Questions About a Minibinder for the Toxin HigB-2

What is the target? It is HigB-2, the toxin half of a bacterial toxin–antitoxin pair; the sequence used here may be one domain of it.

Target sequence: MKSIFVESTIFEKYRESYLTDDEFSLFQAELMSDPKKGEVIQGTGGLRKIRVAGKDKGKRGGSRVIYYFLDDLQRFYLLTIYSKNEMSDLTADQKKQLKAFMEAWRNEQS

What is being changed? A minibinder of 65 residues.

Starting binder sequence: MKRFDFDLGNGDSVVIVVRRDRVEVYIVERTRDPEKARQARGLRDFLLSLAELFPPKPPIVRVRR

This is the structural model for those sequences.
């Protein structure tokens, strides 16, 4: 099955700091085989977070990728990549705004 | 016009405005603490990536202090 990966400018800019080309290829293969493996971030309208082994294999913490899987089109939107200490947990108010944003965007996709 | 306001938790905020023909992102920088600014950068970058989800051209980013 063929899937499409859309990378944000942010993800594209920072990906090499966290994943080698080979590690990124493995990550993409993992997502293609199990698109919903990333845990849904509750209250955000379907954004998912997945932990990815970084440049130092076996390193605890590794990288996180936030992505969205648009099931109807078999598309992954790779939004950002970061280390554990670079982003705090989302507040309830932030999640509410994200949900409204994602719902508005999904409505434009049909 | 659609507007989404994000309080970053450190005194800064990000506003995404989706118009018919463009996306505008307003980054309101109020914090003077470099570490608090760094801690919010991940979220700010993530919100910039969200703005790219609405086609067409790159969002117009404006920074306010």
């Amino acid at each position: 099955m063929k899937s499409i990966f859309v990378e944000s400018t942010i993800f594209e800019k920072y990906r090499e700091s966290y994943l080698t080309d080979d590690e990124f290829s493995l990550f993409q293969a993992e997502l293609m085989s199990d698109p919903k493996k990333g845990e849904v971030i509750q209250g955000t309208g379907g954004l998912r977070k997945i932990r990815v082994a970084g440049k130092d294999k076996g390193k605890r913490g590794g990288s996180r990728v936030i992505y969205y899987f648009l099931d109807d089109l078999q598309r992954f939107y790779l939004l950002t990549i970061y280390s554990k200490n670079e982003m705090s947990d989302l507040t309830a108010d932030q999640k509410k705004q994200l949900k409204a944003f994602m719902e508005a965007w999904r409505n434009e996709q049909s | 016009m659609k507007r989404f306001d994000f309080d970053l938790g450190n005194g800064d905020s990000v506003v995404i405005v989706v118009r018919r023909d463009r996306v505008e992102v307003y980054i309101v920088e109020r914090t003077r603490d470099p570490e608090k600014a760094r801690q919010a950068r991940g979220l700010r970058d993530f919100l910039l990536s969200l703005a790219e989800l609405f086609p067409p051209k790159p969002p117009i980013v404006r920074v306010r202090r």

Where does the binder sit? The modelled site on the target is a largely nonpolar patch. Helix residues I10, A100, F101, A104 and W105 line it together with strand residues I66, Y77 and L79, and polar or charged residues such as T9, E86, Q94 and E108 lie among and around them. The binder covers the patch with its first strand and its long helix. On the strand, F4 packs on the target's A100 and F101, F6 packs on Q97 and L98, and the backbones of D5 and D7 hydrogen-bond to Q97 and Q94. On the helix, F46, L50 and L53 cover much of the nonpolar surface.

How far can the answers be trusted? Structures and outcomes alike are computer predictions, and no experiment has checked them. Each round makes one or more replacements in the parent, which is the best design so far. A variant predicted to beat the parent takes its place.

1. Would D45W and E52L, made together, disrupt binding to the target? In the parent, D45 on the binder's helix packs on the target's I10. E52, further along, packs on S8 and T9 and hydrogen-bonds to T9, including its backbone. Yes, binding is predicted to be disrupted, by a plain margin, and the parent stays. W45 touches I10 and Y14, but L52 only packs on S8 and T9, and the binder's K2 loses its salt bridge with E108. Leucine's nonpolar side chain cannot hydrogen-bond to T9, which may explain part of the loss; the pair does not separate the two effects.

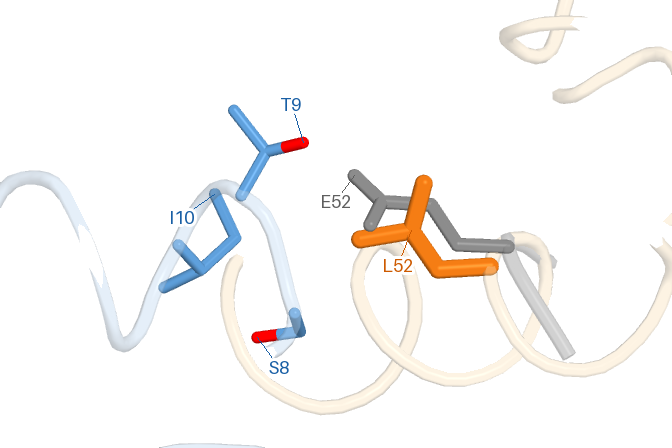
Close-up of E52L near the target's S8, T9 and I10, with the old side chain in gray, the new one in orange and the target's residues in blue. Only one of the repeated predictions is pictured each time, with dashes for its possible hydrogen bonds; the text follows the consensus of the predictions, so the two can differ.

2. Does a variant with F4H, F6L, L43M and F46H still hold onto the target as well as before? In the parent, F4 packs on the target's A100 and F101, and F6 on Q97 and L98. On the helix, L43 lies loosely near M87, L90 and Q94, while F46 packs on I66, L79, T80, M87 and L98. No, it is predicted to hold on far less well, so the parent stays. The model no longer settles on a way to dock this variant, which leaves no new contacts to compare. Histidine is more polar than phenylalanine and probably suits nonpolar neighbors less, but four replacements at once cannot be told apart.

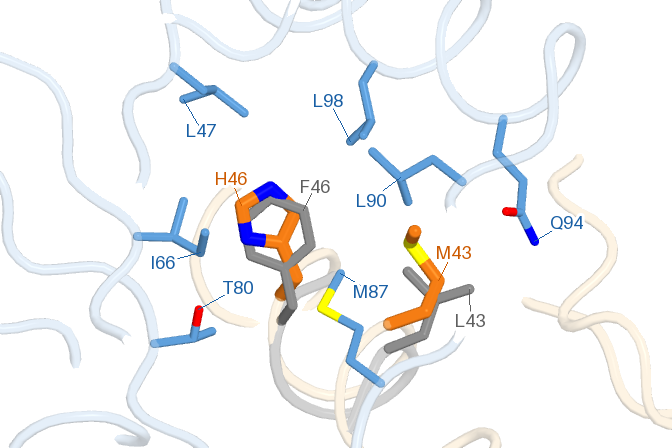
Close-up of F46H and L43M, with the target's L47, I66, T80, M87, L90, Q94 and L98.

3. Would you expect L50N to destabilise the binder–target complex? L50 sits mid-helix on the binder and packs on the target's L98 and F101. Yes, the complex is likely destabilised, and by a large margin; the parent is kept. No trustworthy docked arrangement remains. Since this is the only replacement, the predicted loss belongs to it. The likely reason is polarity: asparagine puts an amide where leucine met nonpolar side chains.

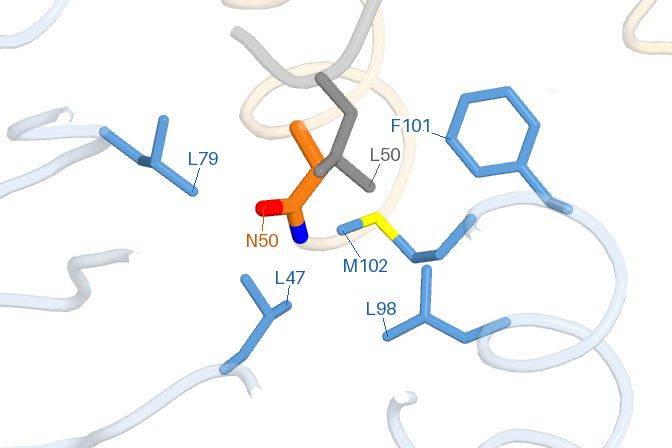
Close-up of L50N, with the target's L47, L79, L98, F101 and M102.

4. Hypothetically, would S49A make this binder worse at binding the target or better? S49, on the binder's helix, packs on the target's I10 and L79, and its side chain hydrogen-bonds to the backbone of L79. Better, according to the prediction, by a plain margin, so A49 is carried forward in a new parent. A49 still packs on I10 and L79 without the hydrogen bond, and the binder's L53 now also packs on F101. A small nonpolar side chain probably suits these two nonpolar neighbors better than a hydroxyl does.

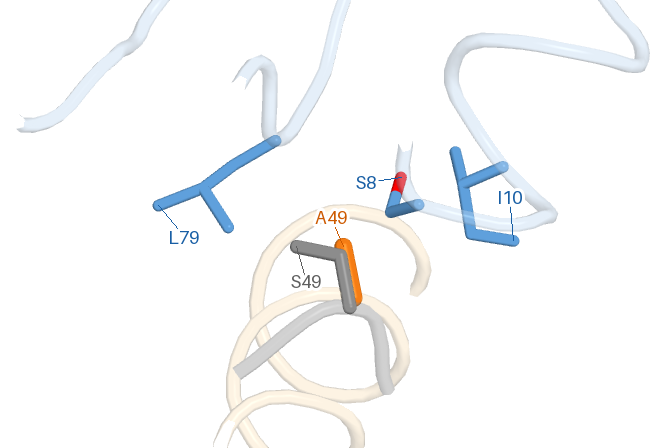
Close-up of S49A, with the target's S8, I10 and L79.

5. Would F6H, G42V, L43F and E52L together disrupt binding to the target? F6 packs on the target's Q97 and L98. The backbone of G42 hydrogen-bonds with that of E86, L43 brushes E86, M87, L90 and Q94, and E52 packs on S8 and T9 while hydrogen-bonding to T9. Yes, binding is predicted to be badly disrupted, and the parent stays. The model finds no dependable placement, so the contacts cannot say which replacement matters most. Losing the polar end of E52 beside T9 is one plausible cost among several.

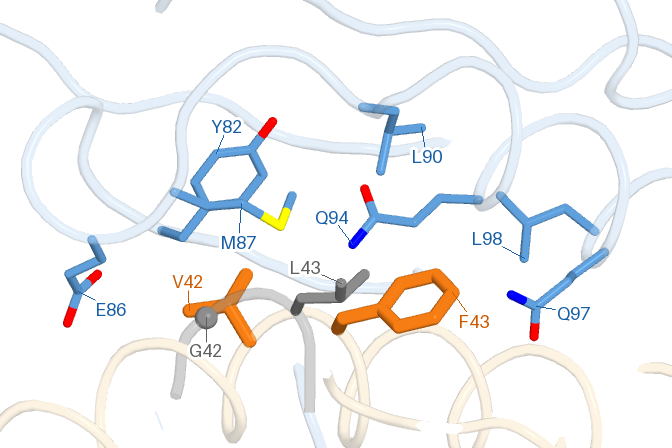
Close-up of L43F and G42V, with the target's Y82, E86, M87, L90, Q94, Q97 and L98.

6. Does the variant with F46H and L53V still hold onto the target as well as before? F46 packs on the target's I66, L79, T80, M87 and L98. L53 packs on Y77, L79, F101, M102 and W105, and its backbone hydrogen-bonds to W105. No, the prediction is that it holds on much less well; the parent remains. H46 gains a hydrogen bond to T80 but no longer packs on M87 or L98. V53 keeps its backbone bond but packs only on Y77 and L79, and the binder's K2 loses its contacts with A104 and E108. Valine is smaller than leucine, so it probably covers less nonpolar surface.

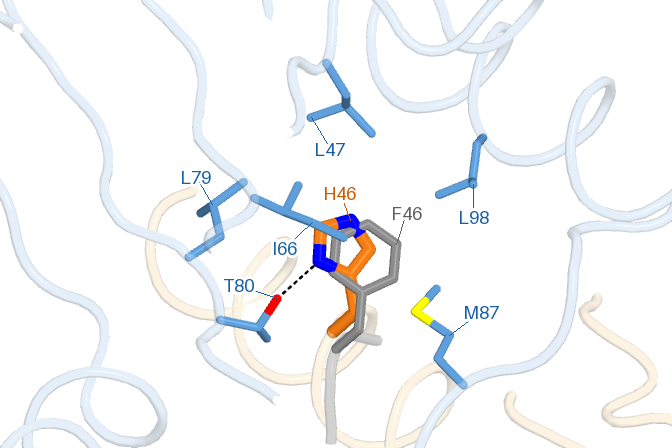
Close-up of F46H, with the target's L47, I66, L79, T80, M87 and L98.

7. Would you expect R41T and L53F to destabilise the binder–target complex? R41, on the binder's helix, forms a salt bridge with the target's E86, and L53 packs on Y77, L79, F101, M102 and W105. Yes, the complex is likely destabilised, again by a large margin, and the parent stays. T41 has no steady contact with the target. F53 turns toward V6, E7 and S8, keeps Y77 and L79, and stops packing on F101, M102 and W105. Threonine carries no charge to pair with E86, a likely part of the cost, though the two replacements are not separated.

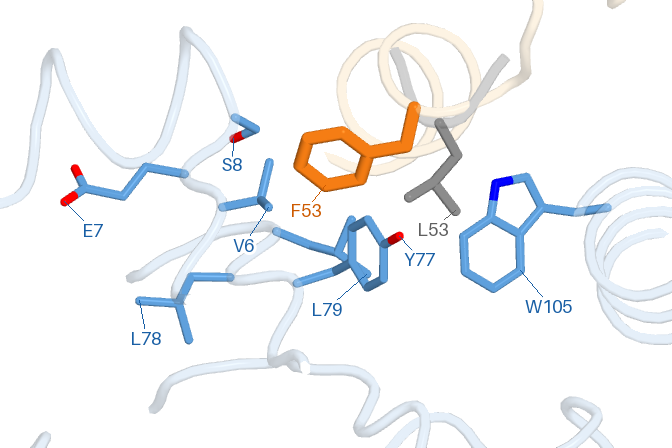
Close-up of L53F, with the target's V6, E7, S8, Y77, L78, L79 and W105.

8. Hypothetically, would Q39R make this binder worse at binding the target or better? Q39, near the start of the binder's helix, makes only light contact with the target's E86. Neither better nor worse, as far as the prediction can tell, so the parent keeps Q39. R39 lies loosely near E86, M87 and S88. With no firm contact gained or lost, a small effect is unsurprising.

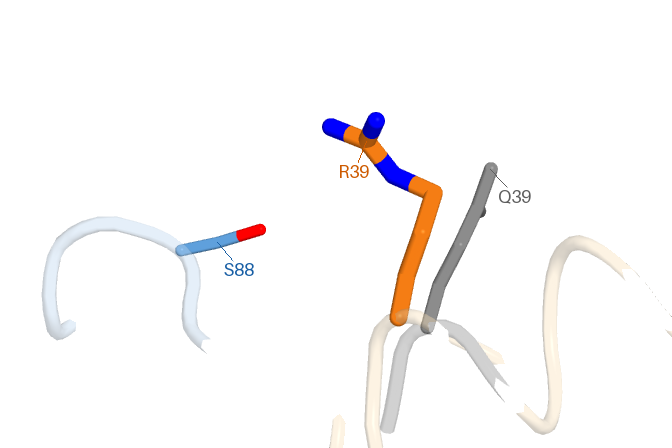
Close-up of Q39R, with the target's S88.

9. Would L8P, R41Q, F46I and L53F disrupt binding to the target? L8, in a binder loop, lies loosely near the target's Q94. R41 pairs with E86, F46 packs on I66, L79, T80, M87 and L98, and L53 covers Y77, L79, F101, M102 and W105. Yes, a large disruption is predicted, and the parent stays. P8 is still only near Q94, and Q41 hydrogen-bonds to Y14 instead of pairing with E86. I46 loses L79 and T80, while F53 packs on V6, S8, Y77 and W105. The backbone of D5 also lets go of Q97. Glutamine's lack of charge accounts for the lost salt bridge, but not necessarily for the whole outcome.

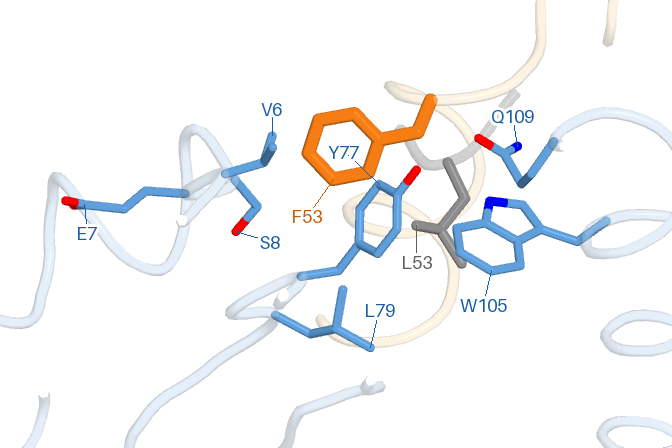
Close-up of L53F, with the target's V6, E7, S8, Y77, L79, W105 and Q109.

10. Does a variant with I16Q and F46H still hold onto the target as well as before? I16, on the binder's second strand, packs on the target's F101, and F46 packs on I66, L79, T80, M87 and L98. No, it is predicted to hold on far less well, and the parent is unchanged. The docked position becomes too uncertain to read. Both replacements put more polar side chains against mostly nonpolar surface, a likely shared problem, but their separate costs are unknown.

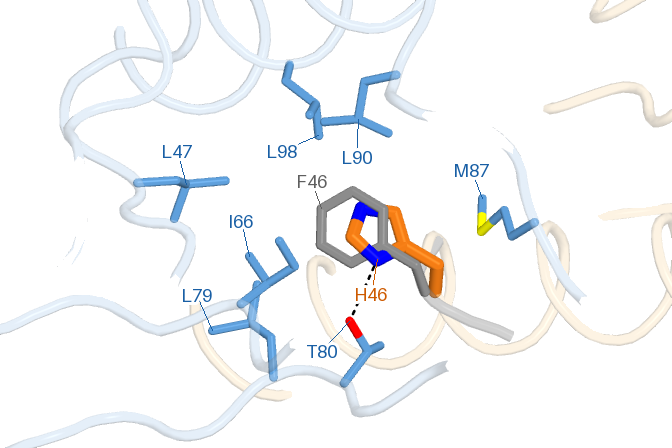
Close-up of F46H, with the target's I66, L79, T80, M87, L98 and nearby L47 and L90.

11. Would you expect F46L to destabilise the binder–target complex? F46 packs on the target's I66, L79, T80, M87 and L98. No, complex stability likely stays about the same, and the parent keeps F46. L46 holds all of those contacts except M87. Elsewhere, R41 hydrogen-bonds to Y18 and the backbone of Q39 bonds with those of M87 and S88, while A49 loses I10 and L53 loses F101 and M102. Leucine is also nonpolar, which probably lets it stand in for phenylalanine here.

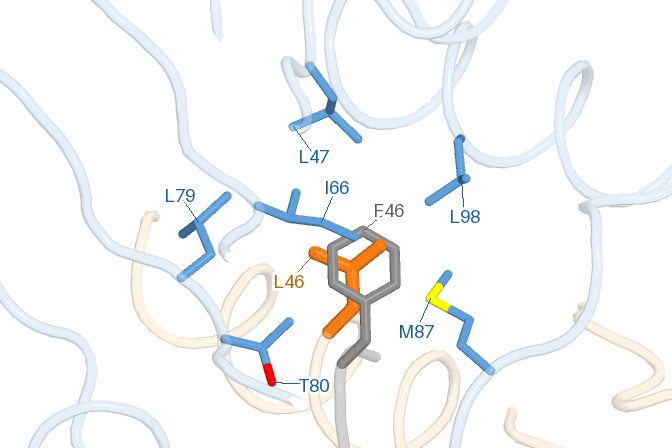
Close-up of F46L, with the target's L47, I66, L79, T80, M87 and L98.

12. Hypothetically, would A49K make this binder worse at binding the target or better? A49 packs on the target's I10 and L79. Worse, by a plain margin in the prediction, so the parent keeps A49. K49 actually touches more, packing on I10, Y14, L79 and T80 and hydrogen-bonding to T80, while the binder's L48 loses I10. Placing a charge beside I10 and L79 probably costs more than the added contacts return.

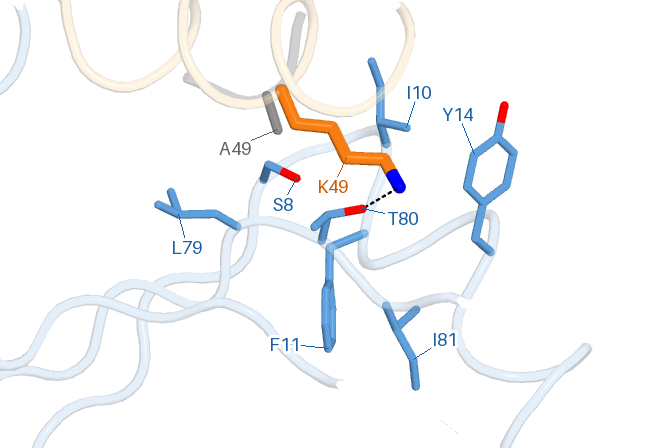
Close-up of A49K, with the target's S8, I10, F11, Y14, L79, T80 and I81.

13. Would D45L and F54Y together disrupt binding to the target? D45 packs on the target's I10. F54, in the loop after the binder's helix, packs on F101, A104, W105 and E108. No, the pair is predicted to enhance binding, by a plain margin, and both replacements pass into the new parent. L45 packs on I10 and Y14. Y54 keeps F101, W105 and E108, loses A104, and hydrogen-bonds to the backbone of W105. Tyrosine stays aromatic while adding a polar group, which may help. Credit cannot be divided, and W45 met the same two target residues in a losing pair, so contacts alone do not explain position 45.

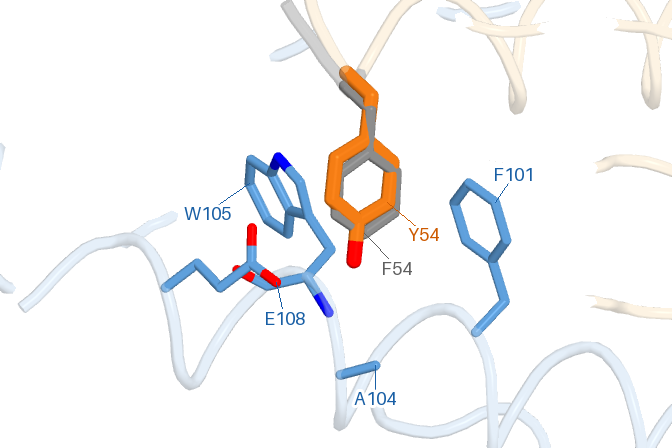
Close-up of F54Y, with the target's F101, A104, W105 and E108.

14. Does the variant with Q39R, F46L, K57R and P59V still hold onto the target as well as before? Q39 barely meets the target's E86, and F46 packs on I66, L79, T80, M87 and L98. K57, in a binder loop, hydrogen-bonds to the backbone of E7, and P59 has no steady contact. Yes, and even better, by a plain predicted margin; all four replacements are carried forward. The backbone of R39 bonds with that of S88, L46 keeps all but M87, and R57 forms a salt bridge with E108. R41 regains its pairing with E86, K2 loses E108, and V59 still touches nothing steadily. Opposite charges plausibly favor R57 beside E108, but the gain belongs to the group.

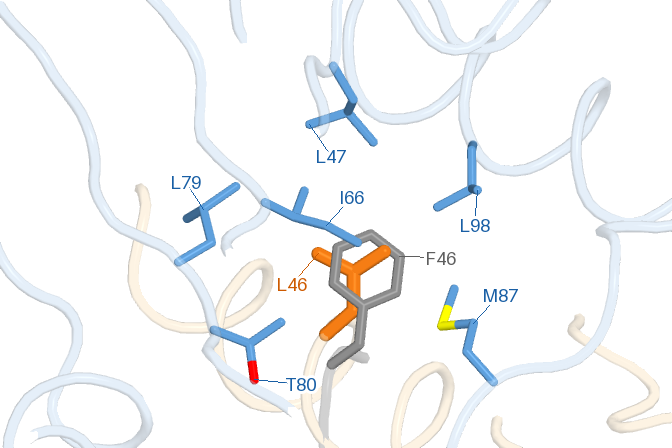
Close-up of F46L, with the target's L47, I66, L79, T80, M87 and L98.

15. Would you expect G42Y to destabilise the binder–target complex? The backbone of G42, on the binder's helix, hydrogen-bonds with the backbone of the target's E86. Yes, the complex is likely destabilised by a large margin, and the parent stays. Y42 packs on Y82, E86 and M87 and hydrogen-bonds to E86, but the backbone bond is gone. So are R38's bond to the backbone of N85 and R39's to S88. The likely reason is size: a bulky ring takes up room that glycine leaves open.

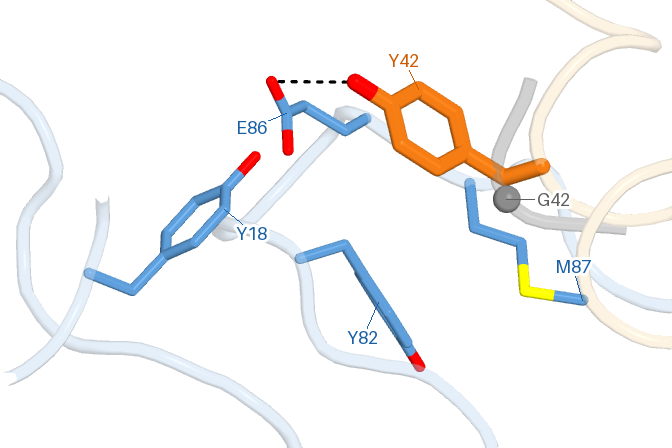
Close-up of G42Y, with the target's Y18, Y82, E86 and M87.

16. Hypothetically, would K2N, F4L, D5V and E52Q make this binder worse at binding the target or better? K2 lies loosely by the target's A104, F4 packs on A100 and F101, the backbone of D5 hydrogen-bonds to Q97, and E52 packs on S8 and T9 and hydrogen-bonds to T9. Worse, by a plain predicted margin, so the parent stays. N2 now packs on F101 and A104 and bonds to the backbone of F101. L4 trades A100 for Q97, V5 loses its backbone bond, and Q52 keeps every contact E52 had. Leucine is smaller than phenylalanine and not aromatic, a possible cost at position 4, but the group hides each share.

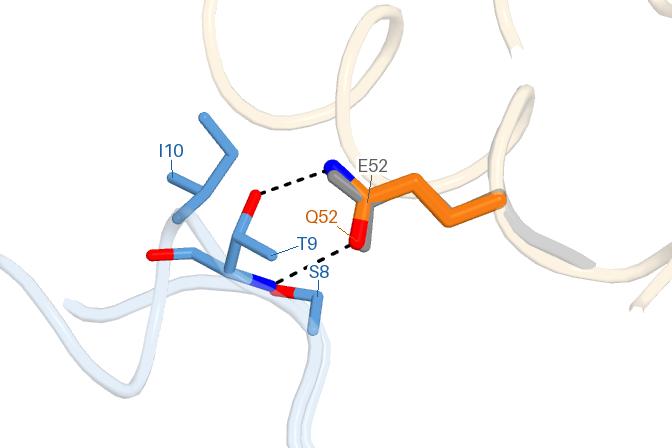
Close-up of E52Q, with the target's S8, T9 and I10.

17. Would F6M, L43E, L45D and E52R disrupt binding to the target? F6 packs on the target's Q97 and L98, L43 on M87, L90 and Q94, and L45 on I10 and Y14, while E52 packs on S8 and T9 and hydrogen-bonds to T9. Yes, severe disruption is predicted, and the parent stays. M6 packs on Q94 and L98. E43 keeps only M87 and bonds to the backbone of S88, D45 keeps only I10, and R52 merely grazes T9. Two new negative charges beside nonpolar side chains are a likely burden, though no single culprit is shown.

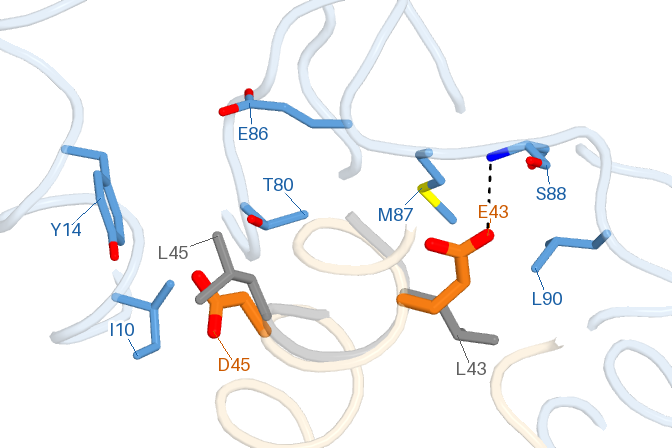
Close-up of L43E and L45D, with the target's I10, Y14, T80, E86, M87, S88 and L90.

18. Does the variant with L8V, R38M, E52D and Y54R still hold onto the target as well as before? L8 is only near the target's Q94. R38 packs on N85 and hydrogen-bonds to its backbone, E52 packs on S8 and T9 and bonds to T9, and Y54 packs on F101, W105 and E108 and bonds to the backbone of W105. No, it is predicted to hold on far less well, and the parent stays. V8 changes little, and M38 packs on N85 and E86 without the hydrogen bond. D52 still bonds to T9 but no longer packs on S8. R54 pairs with E108, yet it loses F101 and the bond to W105, and R57 gives up its own pairing with E108. Arginine is not aromatic, which may matter at position 54, but the four effects stay mixed.

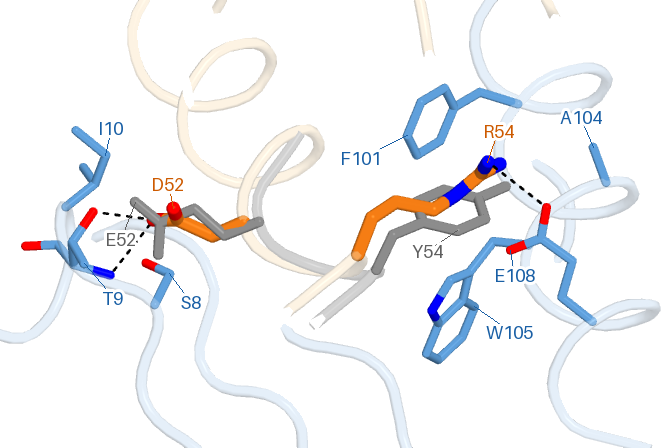
Close-up of Y54R and E52D, with the target's S8, T9, I10, F101, A104, W105 and E108.

Which design comes out best? It is the parent formed in round 14, carrying Q39R, D45L, F46L, S49A, F54Y, K57R and P59V. It is predicted to be far better than the starting design.

Final binder sequence: MKRFDFDLGNGDSVVIVVRRDRVEVYIVERTRDPEKARRARGLRLLLLALAELYPPRPVIVRVRR

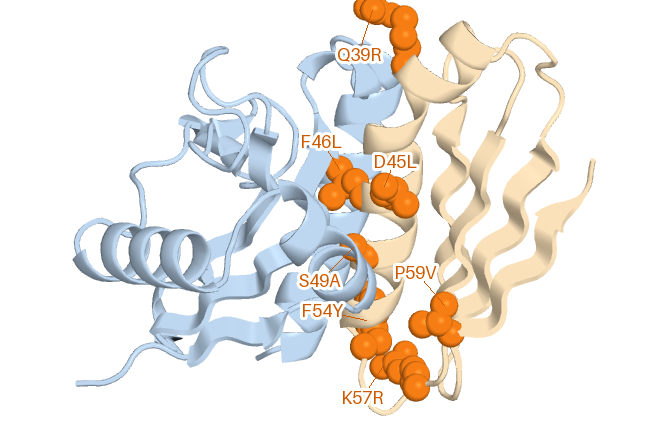
The whole final complex, with the target in pale blue, the binder in pale orange, and the side chains that differ from the start as orange spheres.

What does this target want from a binder? The predictions favor a nonpolar helix face. The clearest evidence comes from single replacements: leucine at 50 should stay, alanine at 49 beats both serine and lysine, and glycine at 42 should not become tyrosine. At 46, leucine serves about as well as phenylalanine, while every variant with histidine there fares far worse, always in company. Leucine at 53 looks worth keeping, since the valine and phenylalanine variants all lose heavily, though never alone.

What belongs around that face? Leucine at 45 appears in a winning pair, but the tryptophan and aspartate results come from mixed groups. The predictions favor keeping glutamate at 52, where it bonds to the target's T9; glutamine makes the same contacts, so its losing group leaves that position open. Arginine at 41 can pair with E86, and arginine at 57 with E108. Tyrosine at 54 meets F101 and W105. On the strand, phenylalanines at 4 and 6 remain the safer choice, with their exact worth unproven.

What should be avoided? Chiefly, polar or charged side chains against the target's I10, L79, L98 and F101, and bulk where the binder's helix runs close to E86. A longer list of contacts is no guarantee either: lysine at 49 and tyrosine at 42 both touch more side chains, and both are predicted to do worse.